Substitutions in a nanobody against an HMA domain-containing protein

The target was an HMA domain-containing protein from Actinomycetes, possibly just one domain of it: MAEQTFSVDGLRCAGCVETVTNALTALQRVNSVAVDLDADGPSTVRISADVELTREQVQAALSGSGDFSVVGQG

The starting nanobody, numbered sequentially along its chain, was: QVQLVESGGGLVQAGGSLRLSCAASGLTFSDYYTGWFRQAPGKEREFVAAILSERALLYADSVKGRFTISRDNSKNTQYLQMNSLKPEDTAVYYCAASRSLSRMLAQEDVYWGQGTQVTVSS

Structure prediction before any mutation:
Amino acid sequence: MAEQTFSVDGLRCAGCVETVTNALTALQRVNSVAVDLDADGPSTVRISADVELTREQVQAALSGSGDFSVVGQG
Amino acid sequence: QVQLVESGGGLVQAGGSLRLSCAASGLTFSDYYTGWFRQAPGKEREFVAAILSERALLYADSVKGRFTISRDNSKNTQYLQMNSLKPEDTAVYYCAASRSLSRMLAQEDVYWGQGTQVTVSS
Repeated sequence: MAEQTFSVDGLRCAGCVETVTNALTALQRVNSVAVDLDADGPSTVRISADVELTREQVQAALSGSGDFSVVGQG
Repeated sequence: QVQLVESGGGLVQAGGSLRLSCAASGLTFSDYYTGWFRQAPGKEREFVAAILSERALLYADSVKGRFTISRDNSKNTQYLQMNSLKPEDTAVYYCAASRSLSRMLAQEDVYWGQGTQVTVSS
């Protein structure tokens, strides 16, 4: 329904950004993903989805893909 | 031969909006990572925004919530909607395309447009 925002640590390179965006766009009911890349800290990840995603669901989707941590939710 | 042609730049007061366009010939944008960079006087060219896929976008943190990148594949054209403009957004804005995200972000092996000037007055 609405756009949700999560703070995700670990996005330090182009490959990391591709990995995170691919993993999140693969979730059912996710329409789009936009990343506001912060070179010095956690990046803001904005997700448009038909359902409300929990912090835990987002973290689980990123597990096994690299050292990515959901450190906040806005 | 590849050409990227920017348009839509100009002078605007702080808080205003502009929409930039970049039309491509010689390549099909949907086959590339595409985006926008900018260069302010006396500074290095910096990343602004990119389209990673039909459903994935990347922005510099400095423009979050204010700029929106989009693409119309039927016109082979990408756009940058710039809202809530600030004087620090003053720069020449460049359209960019690359086969590789990492190469584009490193500004290596990138197709560039000629640039369009955006000036934001206070």

All structures and outcomes described here were computed, and none was measured.

The first mutant was Y59->W, in CDR2, where the tyrosine lay against target A34 and D36 and made main-chain hydrogen bonds with target V35 and L37. In the prediction, the substitution appeared to compromise binding severely. Tryptophan kept the hydrogen bonds and the D36 contact but lost A34, so the larger ring probably sat less well along this target strand.

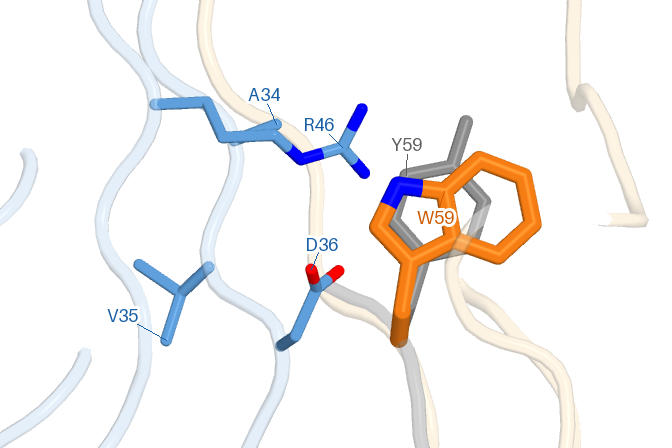
Y59->W beside target A34, V35, D36 and R46, with the old side chain gray, the new one orange and target residues blue. In every panel, a dashed line is a polar contact in that particular model; some don't hold up in repeat predictions, and the text doesn't count them.

Next came L101->I, in CDR3, where the leucine rested on the target's helical residues A14 and E18. Predicted affinity rose, and this mutant became the parent. Isoleucine only grazed those residues, while nanobody Y33 settled against target E18 and nanobody Y59 lost its contact with target D36. Any benefit may have come from a small shift across the interface, since position 101 itself touched less.

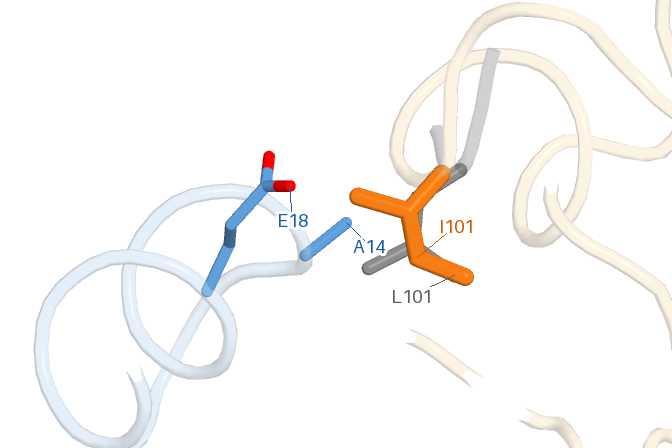
L101->I with target A14 and E18.

R55->Q/L57->R altered CDR2. R55 had hydrogen-bonded to the backbone of target T25, V30 and V33 and leaned on T25 and S32, while L57 paired its main chain with target V33 and V35 and covered A34. The computed verdict was a greatly impaired binder. The mutant could not be placed reliably on the target. Losing the arginine's reach or putting a charge over a small nonpolar residue could each have been responsible.

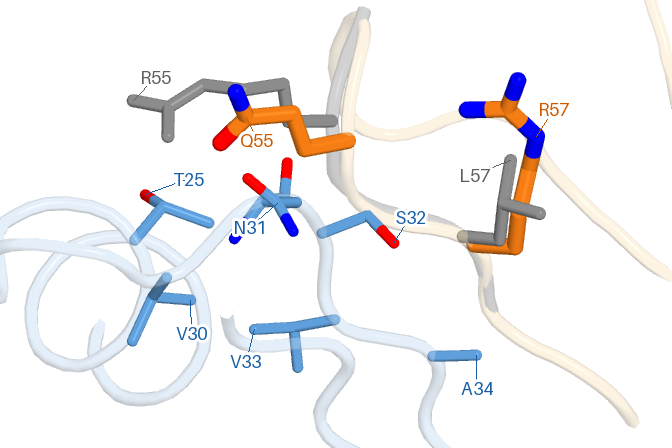
R55->Q/L57->R laid onto the parent's pose, with target T25, V30, S32, V33 and A34.

In Y33->F/I101->R, the CDR1 tyrosine had touched and hydrogen-bonded to target E18, and the isoleucine had brushed target A14 and E18. The pair appeared to weaken predicted binding drastically. No dependable model of the complex emerged. Phenylalanine lacks the hydroxyl that suits a glutamate, and arginine may have been too long for its site despite the nearby negative charge, but the effects could not be separated.

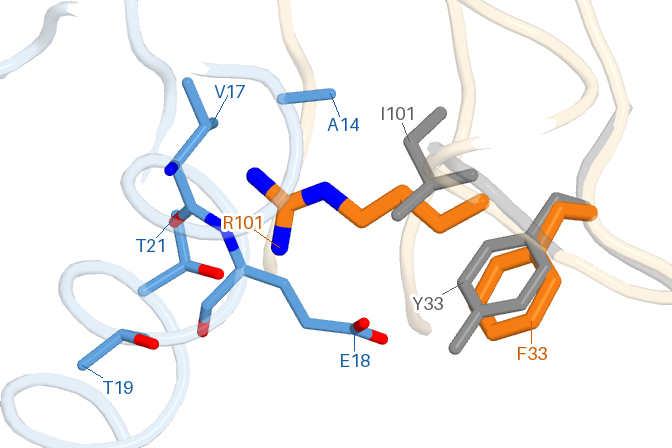
Y33->F/I101->R superimposed on the parent's pose, with target A14, V17, E18 and T21.

L57->R/S102->I replaced the leucine over target A34 and a CDR3 serine that only just reached target A14 and G15. With these substitutions, affinity was expected to fall steeply. Yet arginine preserved the main-chain bonds to target V33 and V35 and the A34 contact, and isoleucine sat more firmly against A14. The contacts did not explain the loss.

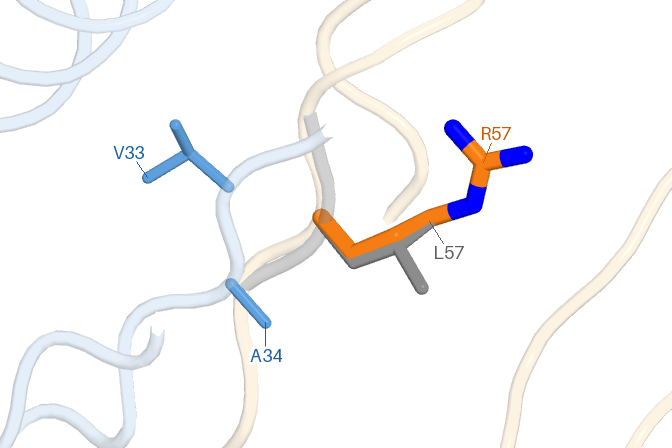
L57->R with target V33 and A34.

L58->Q changed a CDR2 leucine that nestled among target V17, V35 and L37. The prediction returned a far poorer binder, with no trustworthy placement on the target. Those target residues formed a hydrophobic patch between helix and strand, and a glutamine there would probably have had to shed water without finding partners for its amide.

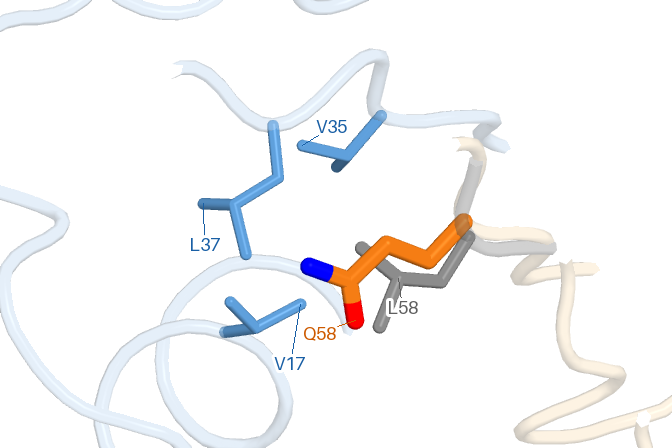
L58->Q laid onto the parent's pose, with target V17, V35 and L37.

L52->W/L57->I exchanged CDR2 leucines, the first lightly touching target V17 and T21, the second running along target V33, A34 and V35. Modelled binding appeared to suffer badly, and the position of the nanobody became uncertain. Tryptophan may have overfilled the space by the helix, or the branched isoleucine may have fitted the strand poorly, though neither was tried alone.

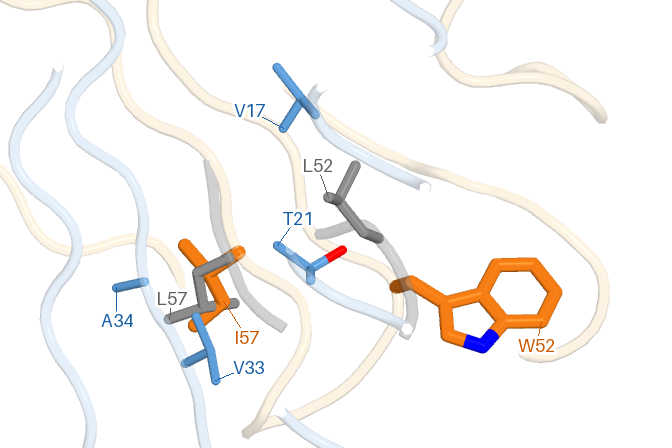
L52->W/L57->I superimposed on the parent's pose, with target V17, T21, V33 and A34.

S102->P replaced only the serine at the fringe of target A14 and G15. Predicted affinity dropped sharply. Proline pressed against A14, while nanobody Y33 no longer lay closely against target E18. Proline restricts the backbone and removes both the amide hydrogen and the serine hydroxyl, so it may have disturbed CDR3. As in the mutant carrying I102, closer contact with A14 did not translate into a better prediction.

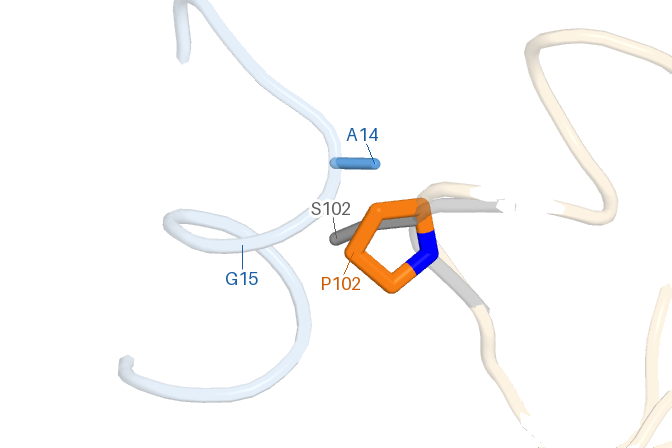
S102->P with target A14 and G15.

L52->T/Y59->S put smaller, polar residues in place of the leucine skimming target V17 and T21 and the tyrosine whose main chain bonded to target V35 and L37. The computed verdict was a much weaker binder. Its pose was too uncertain to yield contacts. Serine could in principle make the same backbone bonds, which suggested that one or both of the original side chains helped hold CDR2 in place.

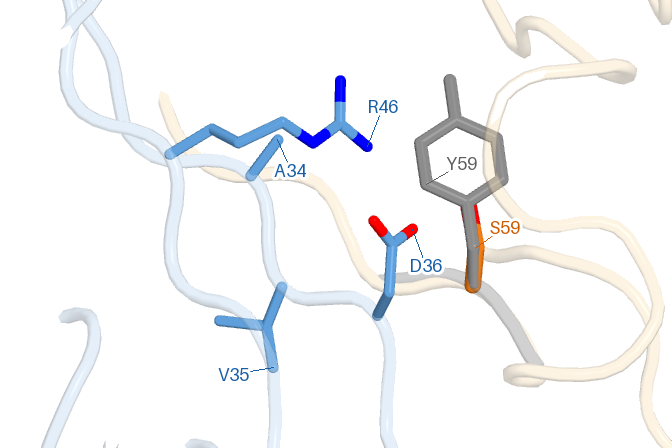
Y59->S with target A34, V35, D36 and R46.

Y59->F/I101->L removed the hydroxyl from the tyrosine paired with target V35 and L37, and restored leucine where isoleucine had grazed target A14 and E18. The combination appeared to boost predicted binding and became the new parent. Phenylalanine kept the main-chain bonds and made contact with target D36, and L101 again rested on A14 and E18. With the earlier substitution undone, only Y59->F distinguished this design from the start. The less polar ring may have been easier to seat against the strand, although the contacts gave no clear reason.

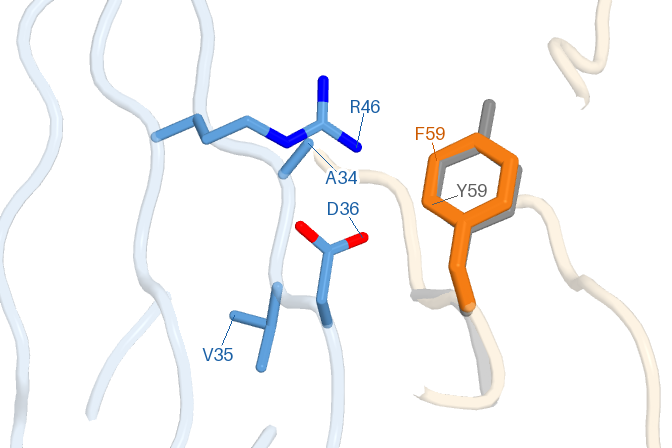
Y59->F with target A34, V35, D36 and R46.

A56->S/L105->I changed a CDR2 alanine that abutted target T21 and a CDR3 leucine that lay on target A14. Affinity was predicted to decrease greatly, and no reliable complex was obtained. Both substitutions were chemically modest, but an added hydroxyl or a relocated branch could have upset a close fit against the helix. Which mattered more remained unknown.

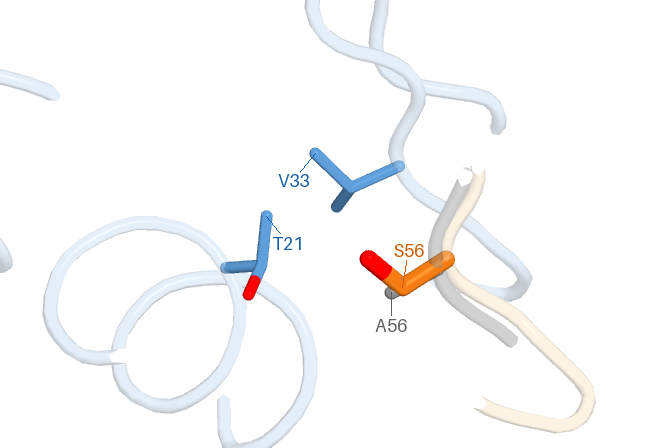
A56->S laid onto the parent's pose, with target T21 and V33.

F59->H replaced the phenylalanine that touched target D36 and bonded through its main chain to target V35 and L37. The model's verdict was a severely impaired binder. Histidine held no consistent contact with the target, not even through its backbone. The strand pairing therefore seemed to depend on the side chain, and a smaller, more polar ring was probably unable to support it.

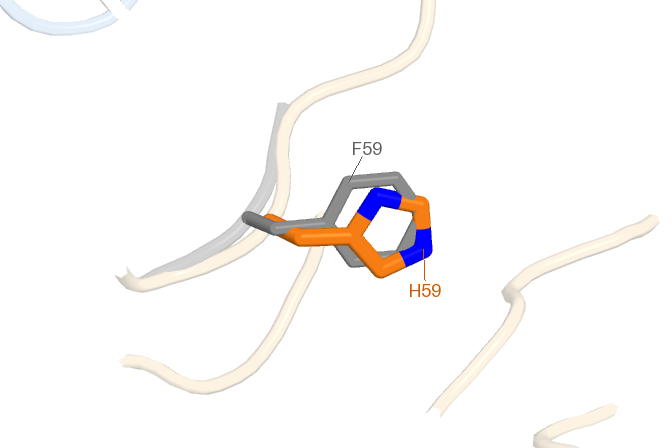
F59->H, with the parent laid onto the mutant's pose and no target residues drawn.

L57->W/L101->W enlarged the leucine over target A34 and the one against target A14 and E18. This appeared to compromise predicted binding, though less severely than the preceding mutant. W57 retained the strand pairing and A34 and also reached target S32. W101 touched A14 and hydrogen-bonded to its backbone, but lost E18. That loss, or the cost of accommodating the large rings, may have outweighed the added contacts.

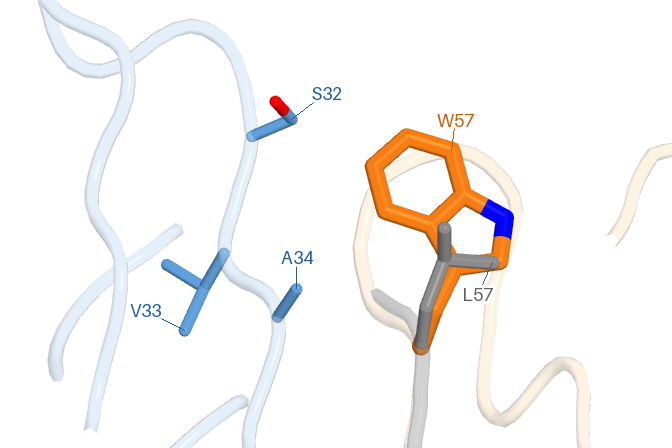
L57->W with target S32, V33 and A34.

F59->S/L101->Y removed the ring beside target D36 and introduced one where leucine had met target A14 and E18. Expected affinity fell a long way, and the nanobody had no well-defined position. Both mutants carrying S59 had now fared badly, consistent with a need for the ring, but each had another substitution, and here tyrosine could also have crowded the helix.

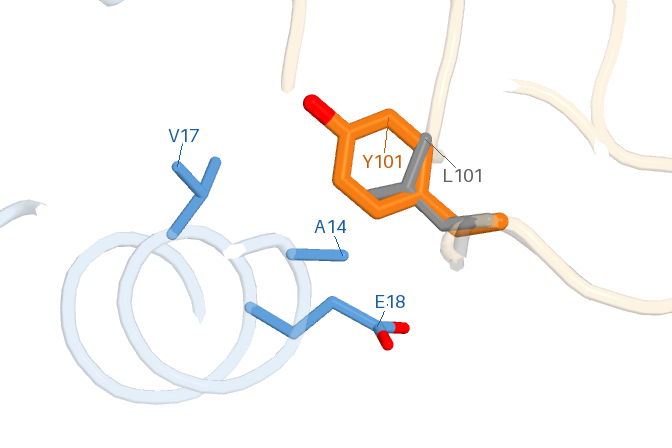
L101->Y superimposed on the parent's pose, with target A14, V17 and E18.

F59->Y/L105->Y returned the hydroxyl to the ring by target D36 and replaced the leucine lying on target A14. The prediction was for a far weaker binder, without a credible pose. This sequence amounted to the starting design plus L105->Y, and the start had a defined interface, so the bulky tyrosine at 105 was the likelier cause of the lost pose. Giving up F59 probably added to the cost.

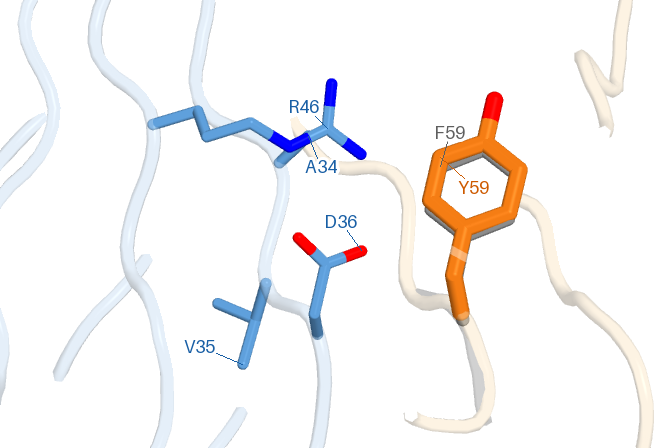
F59->Y laid onto the parent's pose, with target A34, V35, D36 and R46.

L57->G/L58->I altered neighboring leucines, which had covered target A34 and target V17 and V35, respectively. Modelled binding appeared much reduced. Glycine kept the main-chain bonds to target V33 and V35 but left A34 bare, and isoleucine reached only V17. Nanobody L52 and F59 gained contact with target T21 and A34, respectively, while nanobody K64 lost its hydrogen bond to target T44. Thinner hydrophobic cover and a more flexible backbone were both plausible causes.

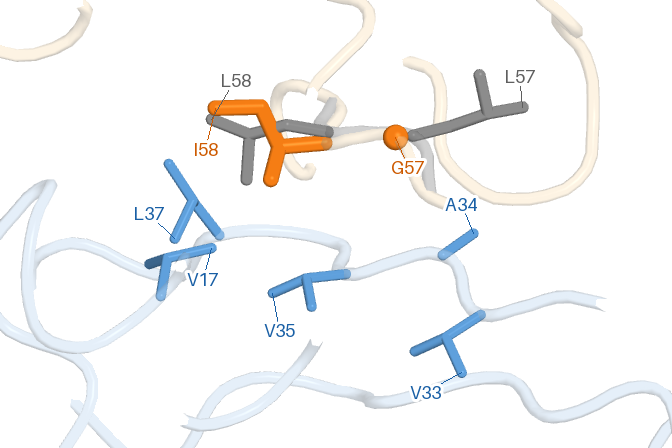
L57->G/L58->I with target V17, V33, A34, V35 and L37.

The best design overall was thus the starting nanobody with Y59->F alone. It was predicted to bind far better than the start, with a confidently modelled interface, and its sequence was: QVQLVESGGGLVQAGGSLRLSCAASGLTFSDYYTGWFRQAPGKEREFVAAILSERALLFADSVKGRFTISRDNSKNTQYLQMNSLKPEDTAVYYCAASRSLSRMLAQEDVYWGQGTQVTVSS

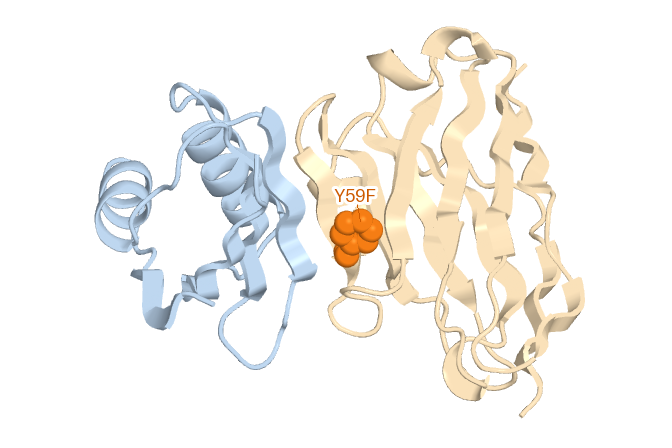
The whole final complex, with the target pale blue, the nanobody pale orange and the side chain from Y59->F as orange spheres.

The predictions favored a binder that laid CDR2 along the target's strand, with nanobody R55, L57, F59 and framework D61 making main-chain hydrogen bonds across target V33, V35 and L37. Those bonds were not sufficient, since several much poorer mutants kept them at the substituted positions. Position 59 did best with phenylalanine, ahead of tyrosine, whereas tryptophan and histidine were strongly disfavored. Position 58 favored leucine over polar glutamine on the patch around target V17 and V35. R55, A56 and L57 were best retained as a long hydrogen-bond donor, a small residue and an aliphatic one, though that evidence came only from double mutants.

Against the target's helix, the favored design offered the Y33 hydroxyl to target E18 and the aliphatic L101 and L105 to target A14. Isoleucine at 101 helped alongside Y59 but was never tried with F59. Framework K64, which hydrogen-bonded to target T44, was never varied. The predictions argued against proline at 102 and, more tentatively, against large aromatic rings at 52, 57, 101 or 105 and arginine at 57 or 101.